A minibinder for a GNAT acetyltransferase domain

The target was an acetyltransferase (GNAT) domain-containing protein from Succinivibrionaceae, possibly a single domain of it: MRLTVFHDYEPEPLWTKSLNKLIDPMNFNDIQQLGHVHLAVFNDGVVGISVTDNNHIVYIKVRDITRRRGVGKYLLEETNRFVLKNNESVIIDTGIFPASEQDGLAYFLETQGYIKSKDNDKIFIFRN

The starting design was a 64-residue minibinder: QNFYFLPVKMKKLSARQKRVFRKKAHELAKRKAKKTGKKVKPAEEFTDAEVERILEEYYSEKNQ

This is the structural model for those sequences.
């Protein structure tokens, strides 16, 4: 069994229940309208999702029970790889997320090689 | 690693992305109004602040 990240991939029917639980209250059609969708899948279940709009990550969600398995790390690495094919950097504005989650997200991003922007302490940038 | 996020701040979103979240906030308001019998105004009439409040409320309820 392995963790796989799919980019712009139509979810398999078997994934529907786990995907819908993860993205509630959004549905997949709503999510697709936000940008390019990246799905982390383990054992036929969706365990993480990110969405990119150009070089920005505008949505990211990982199941909390998978923190020891590195789902967030791998999802972010594969998301970065996708964006960096045609962009010089990956940007995430942590300020668009709930305040209670911002510090944890910022800390995680820093462990993954993101650097806080000098101009805005909520914006984090990953460069090659 | 607990990244349970809906975006809750509209000002950084594109017009298309704002419409997606405005439609979702309207759906959530309708679910709540069904329980109370109140009417809900059209999605187009929701301000960014109203959308943010509805989404924040939903997030809070899900993460009690």

The site included a target strand running from V58 to V62, with hydrophobic surface supplied by I96, F97, P98, L105 and F108. Another stretch mixed the nonpolar P25, M26 and L34 with the acidic D24 and D30. The binder met the first region mainly through its N-terminal loop and the second through its first helix, while its second helix reached parts of both. All structures and outcomes described here were computed, and none was measured. Each candidate was made from, and compared with, the best design so far, called the parent.

The first candidate combined F3I and K9R and ranked about level with the parent. Binder F3 had only grazed the target, whereas I3 made a backbone hydrogen bond with target V62. Farther along the loop, arginine rested on target I96 as lysine had. Neither change was kept.

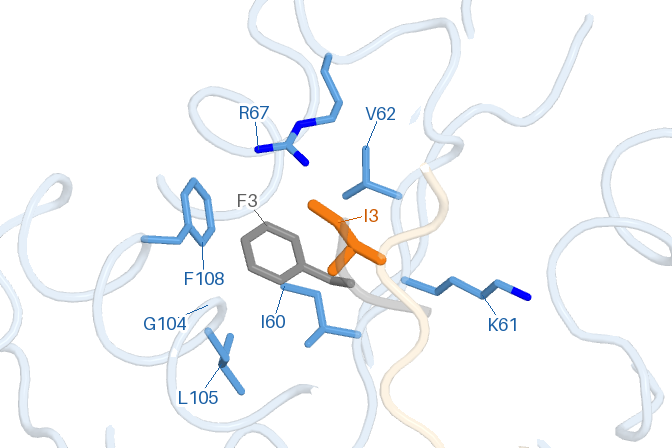
F3I near target V62, L105 and F108, with the old side chain gray, the new one orange and target residues blue. Only one of the repeated predictions is pictured each time, with dashes for its possible hydrogen bonds; the text counts only contacts that most of the models share.

F3L alone left predicted binding essentially unchanged and was set aside. Leucine lay against target V62 and hydrogen-bonded to its backbone, and binder P7 gained contact with target F97. In this parent, position 3 apparently did not need an aromatic ring.

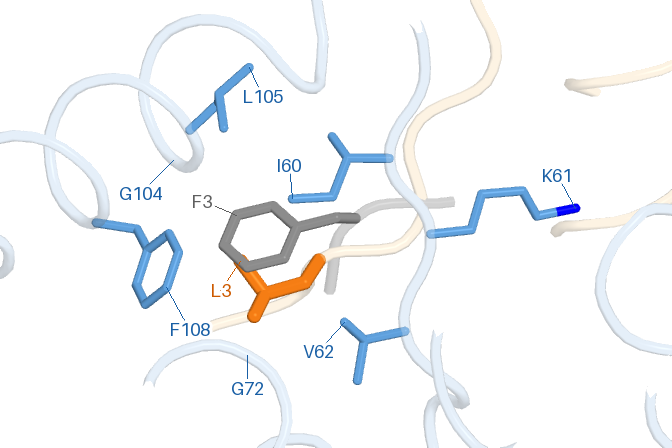
F3L with target I60, V62, G72 and F108.

Pairing F5W with L6A made no appreciable difference to the ranking. Tryptophan preserved the loop's contacts with target I60, F97, E101 and L105, reached F108 and formed a backbone hydrogen bond with I60. Alanine touched target Y59, where leucine had covered P25 and M26. Hydrogen bonds from binder R16 to target Q33 and binder Y59 to target E101 disappeared, so gains and losses may have cancelled. The parent stayed.

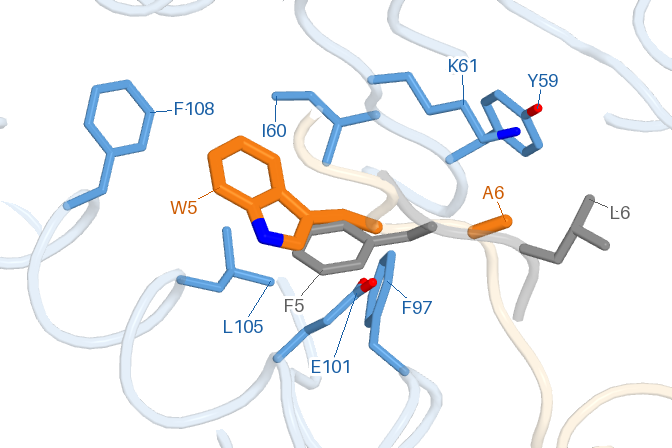
F5W and L6A among target Y59, I60, F97, E101, L105 and F108.

A candidate carrying Q1N and K62Q ranked alongside the parent and was not adopted. The first residue remained at the fringe of the interface. In the second helix, glutamine gave up the salt bridge from K62 to target D24, suggesting that this charge pair was dispensable.

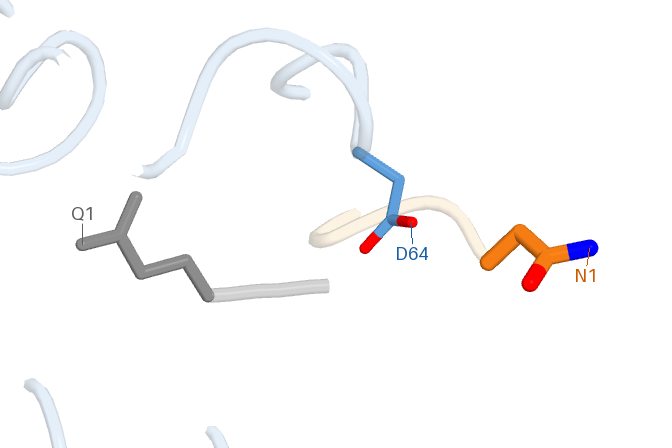
Q1N near target D64, with the old binder laid onto the new pose.

With Y4F and K24L, the design was predicted to bind more tightly and became the parent. Loop residue 4 lost its hydroxyl but still leaned on target K61. In the first helix, L24 kept lysine's contacts with target P25 and M26, while surrendering a hydrogen bond to the P25 backbone and a salt bridge to D30. Binder K23 took over that bridge, although binder Y58 and K62 lost their polar links to target D24. Leucine plausibly suited the nonpolar patch while its neighbour met the charge, but neither change was tested alone.

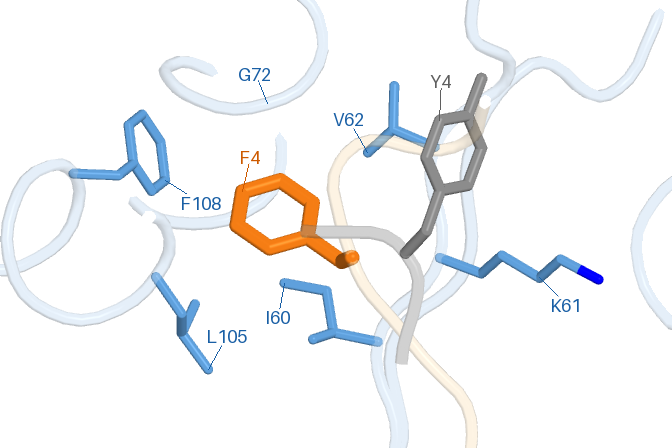
Y4F near target I60, K61 and V62, with the old binder superimposed on the new pose.

L6E together with K23H ranked lower and was discarded. The loop glutamate contacted target Y59 and formed a salt bridge with target K61, but binder K62 now also lay near that positive charge. Histidine, mostly uncharged at neutral pH, offered target D30 a hydrogen bond in place of K23's salt bridge. Either the repulsion or the lost bridge could have outweighed the new pairing.

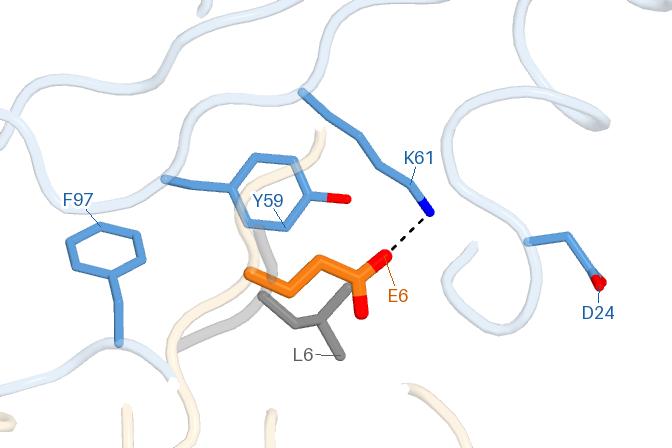
L6E with target D24, Y59, K61 and F97.

The changes L28D and E56W were expected to reduce affinity and were dropped. In the parent, L28 of the first helix sat on target P25, and E56 of the second skirted target P98. The candidate could not be placed reliably, so its contacts were unknown. A carboxylate would be a poor partner for a proline ring, but the bulky tryptophan might also have been responsible.

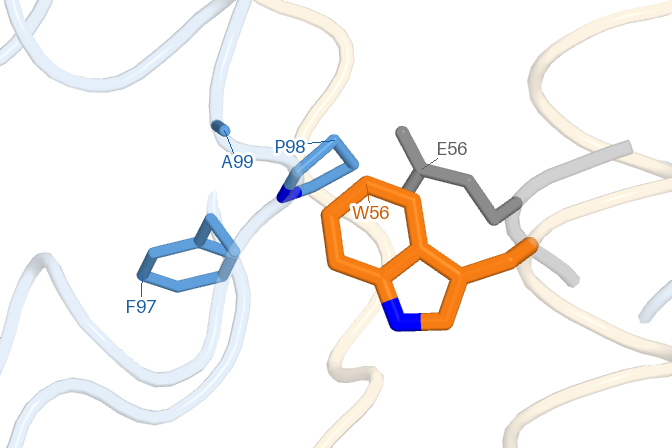
E56W with target F97, P98 and A99.

Predicted binding was weaker with P7W and V8L, and the parent was retained. Binder P7 had nestled against target Y59, I96 and F97, while V8 touched P98 and made a backbone hydrogen bond with I96. The new complex was too uncertain to interpret. Enlarging adjacent residues while removing proline's conformational restraint may have spoiled the loop's fit.

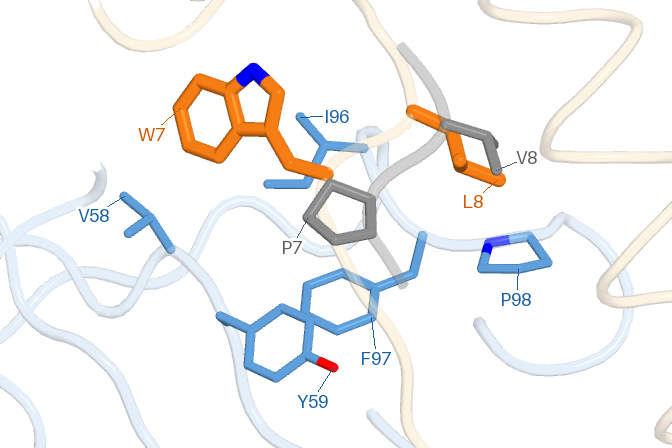
P7W and V8L with target V58, Y59, I96, F97 and P98.

F3H ranked much like the parent and was not carried forward. Here F3 lay against target R67 and F108; histidine instead contacted V62 and hydrogen-bonded to its backbone. As with isoleucine and leucine, acquiring that bond brought no net advantage.

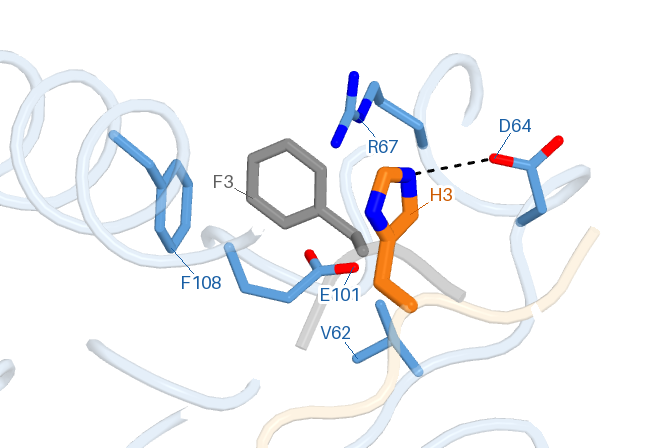
F3H near target V62, R67 and F108.

The candidate with Q1K and F5H was predicted to bind more weakly and was rejected. K1 found no lasting partner. H5 touched target I60, F97, E101 and L105 but lacked the backbone hydrogen bond that F5 made with I60 in this parent, and binder P7 lost contact with target F97. A polar ring in largely hydrophobic surroundings seemed the likelier cause, though it was not isolated.

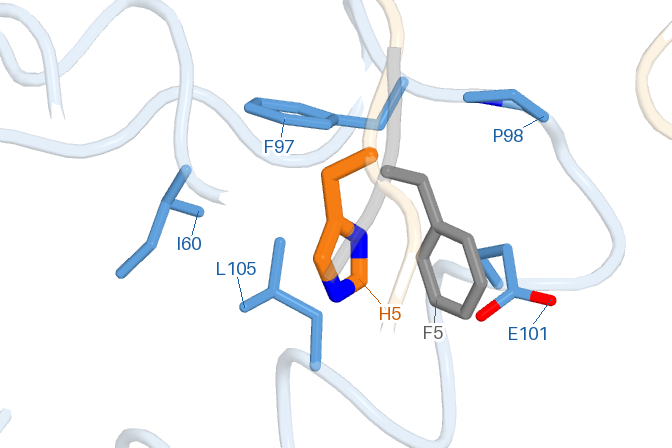
F5H among target I60, F97, E101 and L105.

Combining Q1N with E27K gave stronger predicted binding, and both changes entered the parent. E27 in the first helix had made no consistent contact, whereas K27 formed a salt bridge with target D30 and a hydrogen bond to the P25 backbone. N1 made a backbone hydrogen bond to target D64. Binder F3 also gained contact with target I60 and G72, and F4 with target Y59, though R16 and F21 shed some interactions. Since Q1N had appeared in an earlier neutral pair, the charge reversal beside an acidic patch was the more plausible contributor.

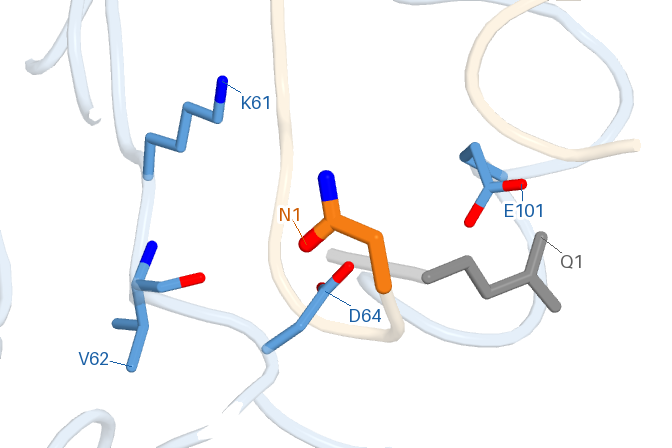
Q1N with target K61, V62, D64 and E101.

F3T and V20Y together ranked lower and were not kept. F3 was now seated against target I60, V62, G72 and F108, with a backbone hydrogen bond to V62; the small, polar threonine lost these interactions. In the first helix, Y20 kept contact with target D30 and L34 and exchanged Q33 for M26 and I31. Binder R16 gained a salt bridge with target D53, but F4, P7 and V8 all lost contacts. The helix's gains may have been insufficient to offset a loosened loop.

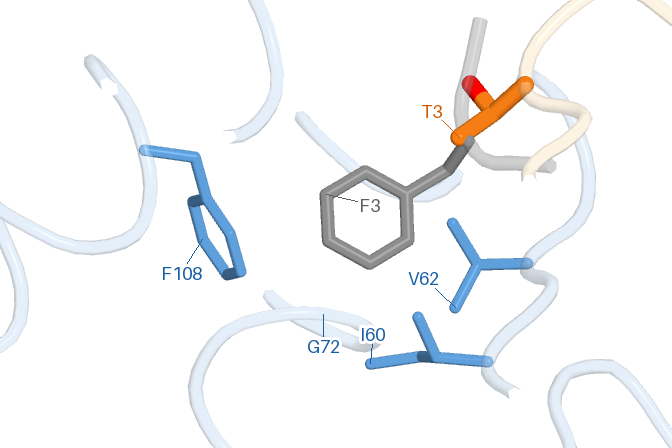
F3T with target I60, V62, G72 and F108.

The single change L6M was expected to enhance affinity and was adopted. Both leucine and methionine rested on target Y59, so the contacts did not explain the gain. Methionine's flexible, unbranched chain and polarizable sulfur may simply have fitted the aromatic ring better.

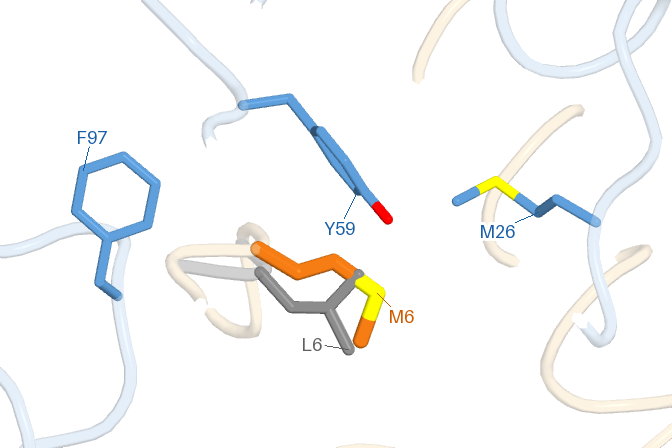
L6M beside target M26, Y59 and F97.

M6G ranked far lower, and methionine stayed. With no side chain, position 6 only skimmed target Y59. Binder P7 picked up contact with that ring, but F3 lost its hold on target I60, G72 and F108. Lost packing and greater backbone freedom probably unsettled the loop beyond the changed residue.

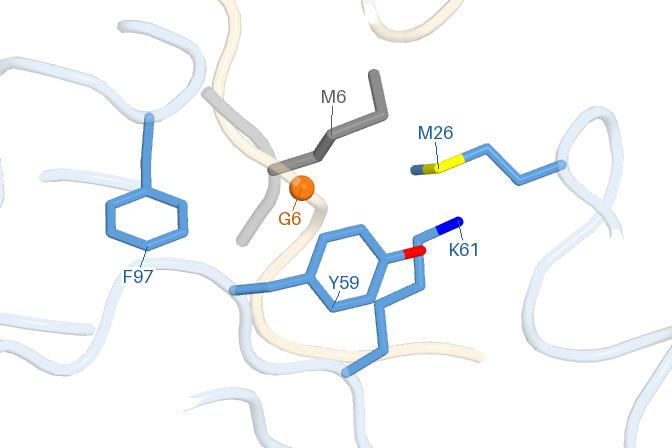
M6G with target M26, Y59, K61 and F97.

With M6Y, predicted binding was far weaker, and the parent again stood. Tyrosine brushed several target residues without reproducing methionine's contact with Y59. Binder F3 lost target I60 and G72, and F4 lost target Y59. Taken with glycine, this suggested that position 6 depended on shape, which a large, rigid ring could not supply.

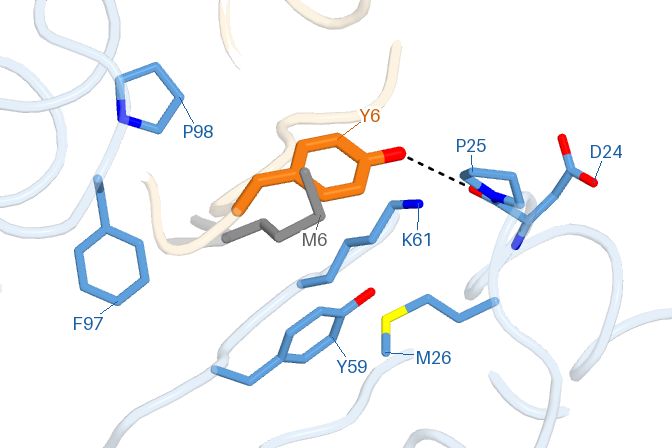
M6Y near target D24, P25, Y59, K61 and F97.

The candidate bearing V8T and R19K ranked higher and replaced the parent. Threonine, similar in shape to valine, kept the backbone hydrogen bond with target I96 and the contact with P98, but no longer lay against F97. Residue 19 in the first helix had no persistent target partner before or after, and binder R16 stopped packing against target Q33. These contacts offered no clear reason for the improvement.

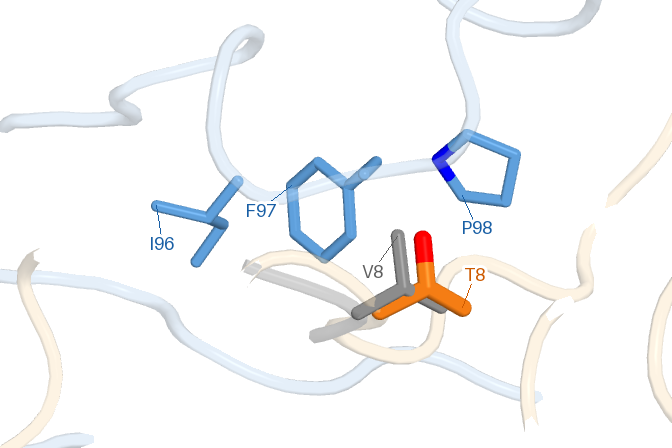
V8T beside target I96, F97 and P98.

F4L with K12V was expected to reduce affinity sharply, and neither was retained. Leucine failed to keep the phenyl ring's contacts with target Y59 and K61, while valine removed the salt bridge from loop residue K12 to target D93. Binder K27 also lost its bridge to target D30. Aromatic packing and charge pairing went together, so their shares of the penalty could not be separated.

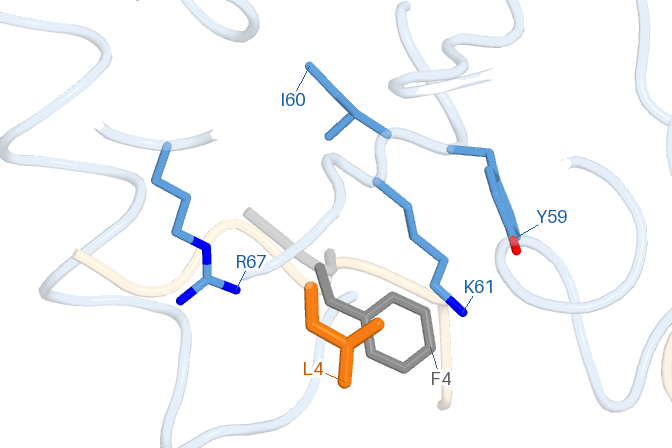
F4L with target Y59, I60, K61 and R67.

F21M and R31E, both in the first helix, left the ranking about the same and were passed over. Methionine made only glancing contact with target L34, on which F21 had rested. Glutamate lost R31's salt bridge with target D24 and its contact with P25, and the bridge from binder K27 to target D30 also disappeared. The contacts did not explain why so much was tolerated.

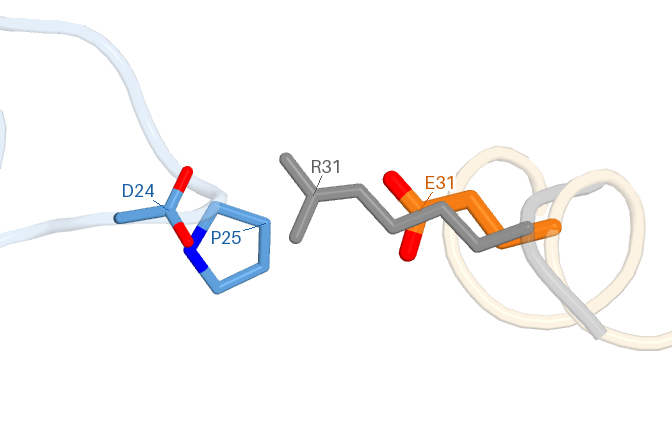
R31E with target D24 and P25.

A candidate with F5H and K23R was predicted to bind far more weakly and was discarded. H5 kept contact with target E101 but lost I60, F97 and L105, along with the backbone hydrogen bond to I60. R23 preserved the salt bridge with target D30 and added a hydrogen bond to Q33. Elsewhere, binder F4 lost target Y59 and K12 lost its bridge to target D93. Both candidates containing F5H had ranked lower, which pointed to histidine, although each carried another change.

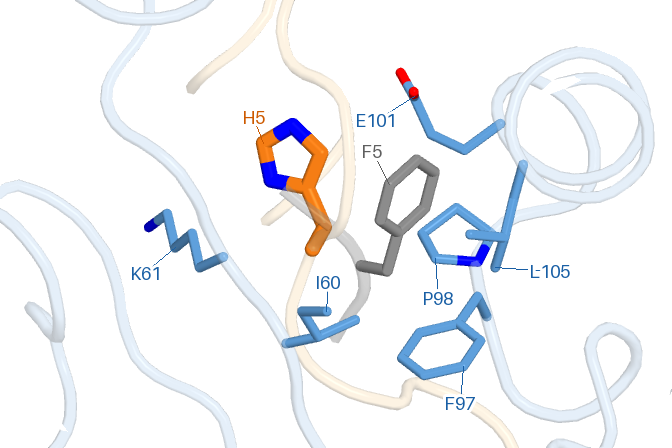
F5H with target I60, K61, F97, E101 and L105.

The best design overall was the parent established by V8T and R19K, which also carried Q1N, Y4F, L6M, K24L and E27K. It ranked far above the starting design, and its interface was predicted with confidence.

Its sequence was: NNFFFMPTKMKKLSARQKKVFRKLAHKLAKRKAKKTGKKVKPAEEFTDAEVERILEEYYSEKNQ

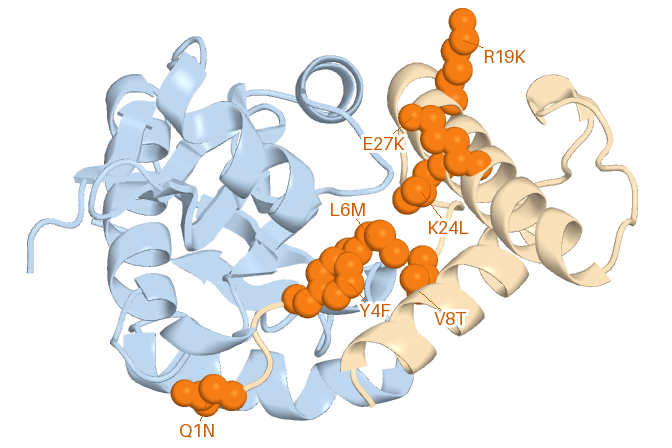
The whole final complex, with the target pale blue, the binder pale orange and side chains that differ from the start as orange spheres.

The predictions favored a closely fitted N-terminal loop, with backbone hydrogen bonds from binder residue 3 to target V62, residue 5 to I60, and residues 8 and 9 to I96. Their preferred side chains were phenylalanine at 4 against target Y59 and K61, a large hydrophobic aromatic at 5 against I60, F97 and L105, and methionine at 6 against Y59. The preference at 6 had the most direct support, coming from single changes. The best design kept proline at 7, a compact threonine at 8 and lysine at 12 beside target D93. Position 3 remained phenylalanine, although earlier parents accepted isoleucine, leucine or histidine.

Along the first helix, the predictions favored leucines at 24 and 28 over the target's P25 patch and lysines at 23 and 27 facing D30, while salt bridges to target D24 appeared optional. They argued most clearly against glycine or tyrosine at binder position 6. With less certainty, because the changes came in pairs, they also disfavored histidine at 5, threonine at 3, added bulk at 7 and 8, an acid at 6 or 28, and giving up the ring at 4 together with the positive charge at 12.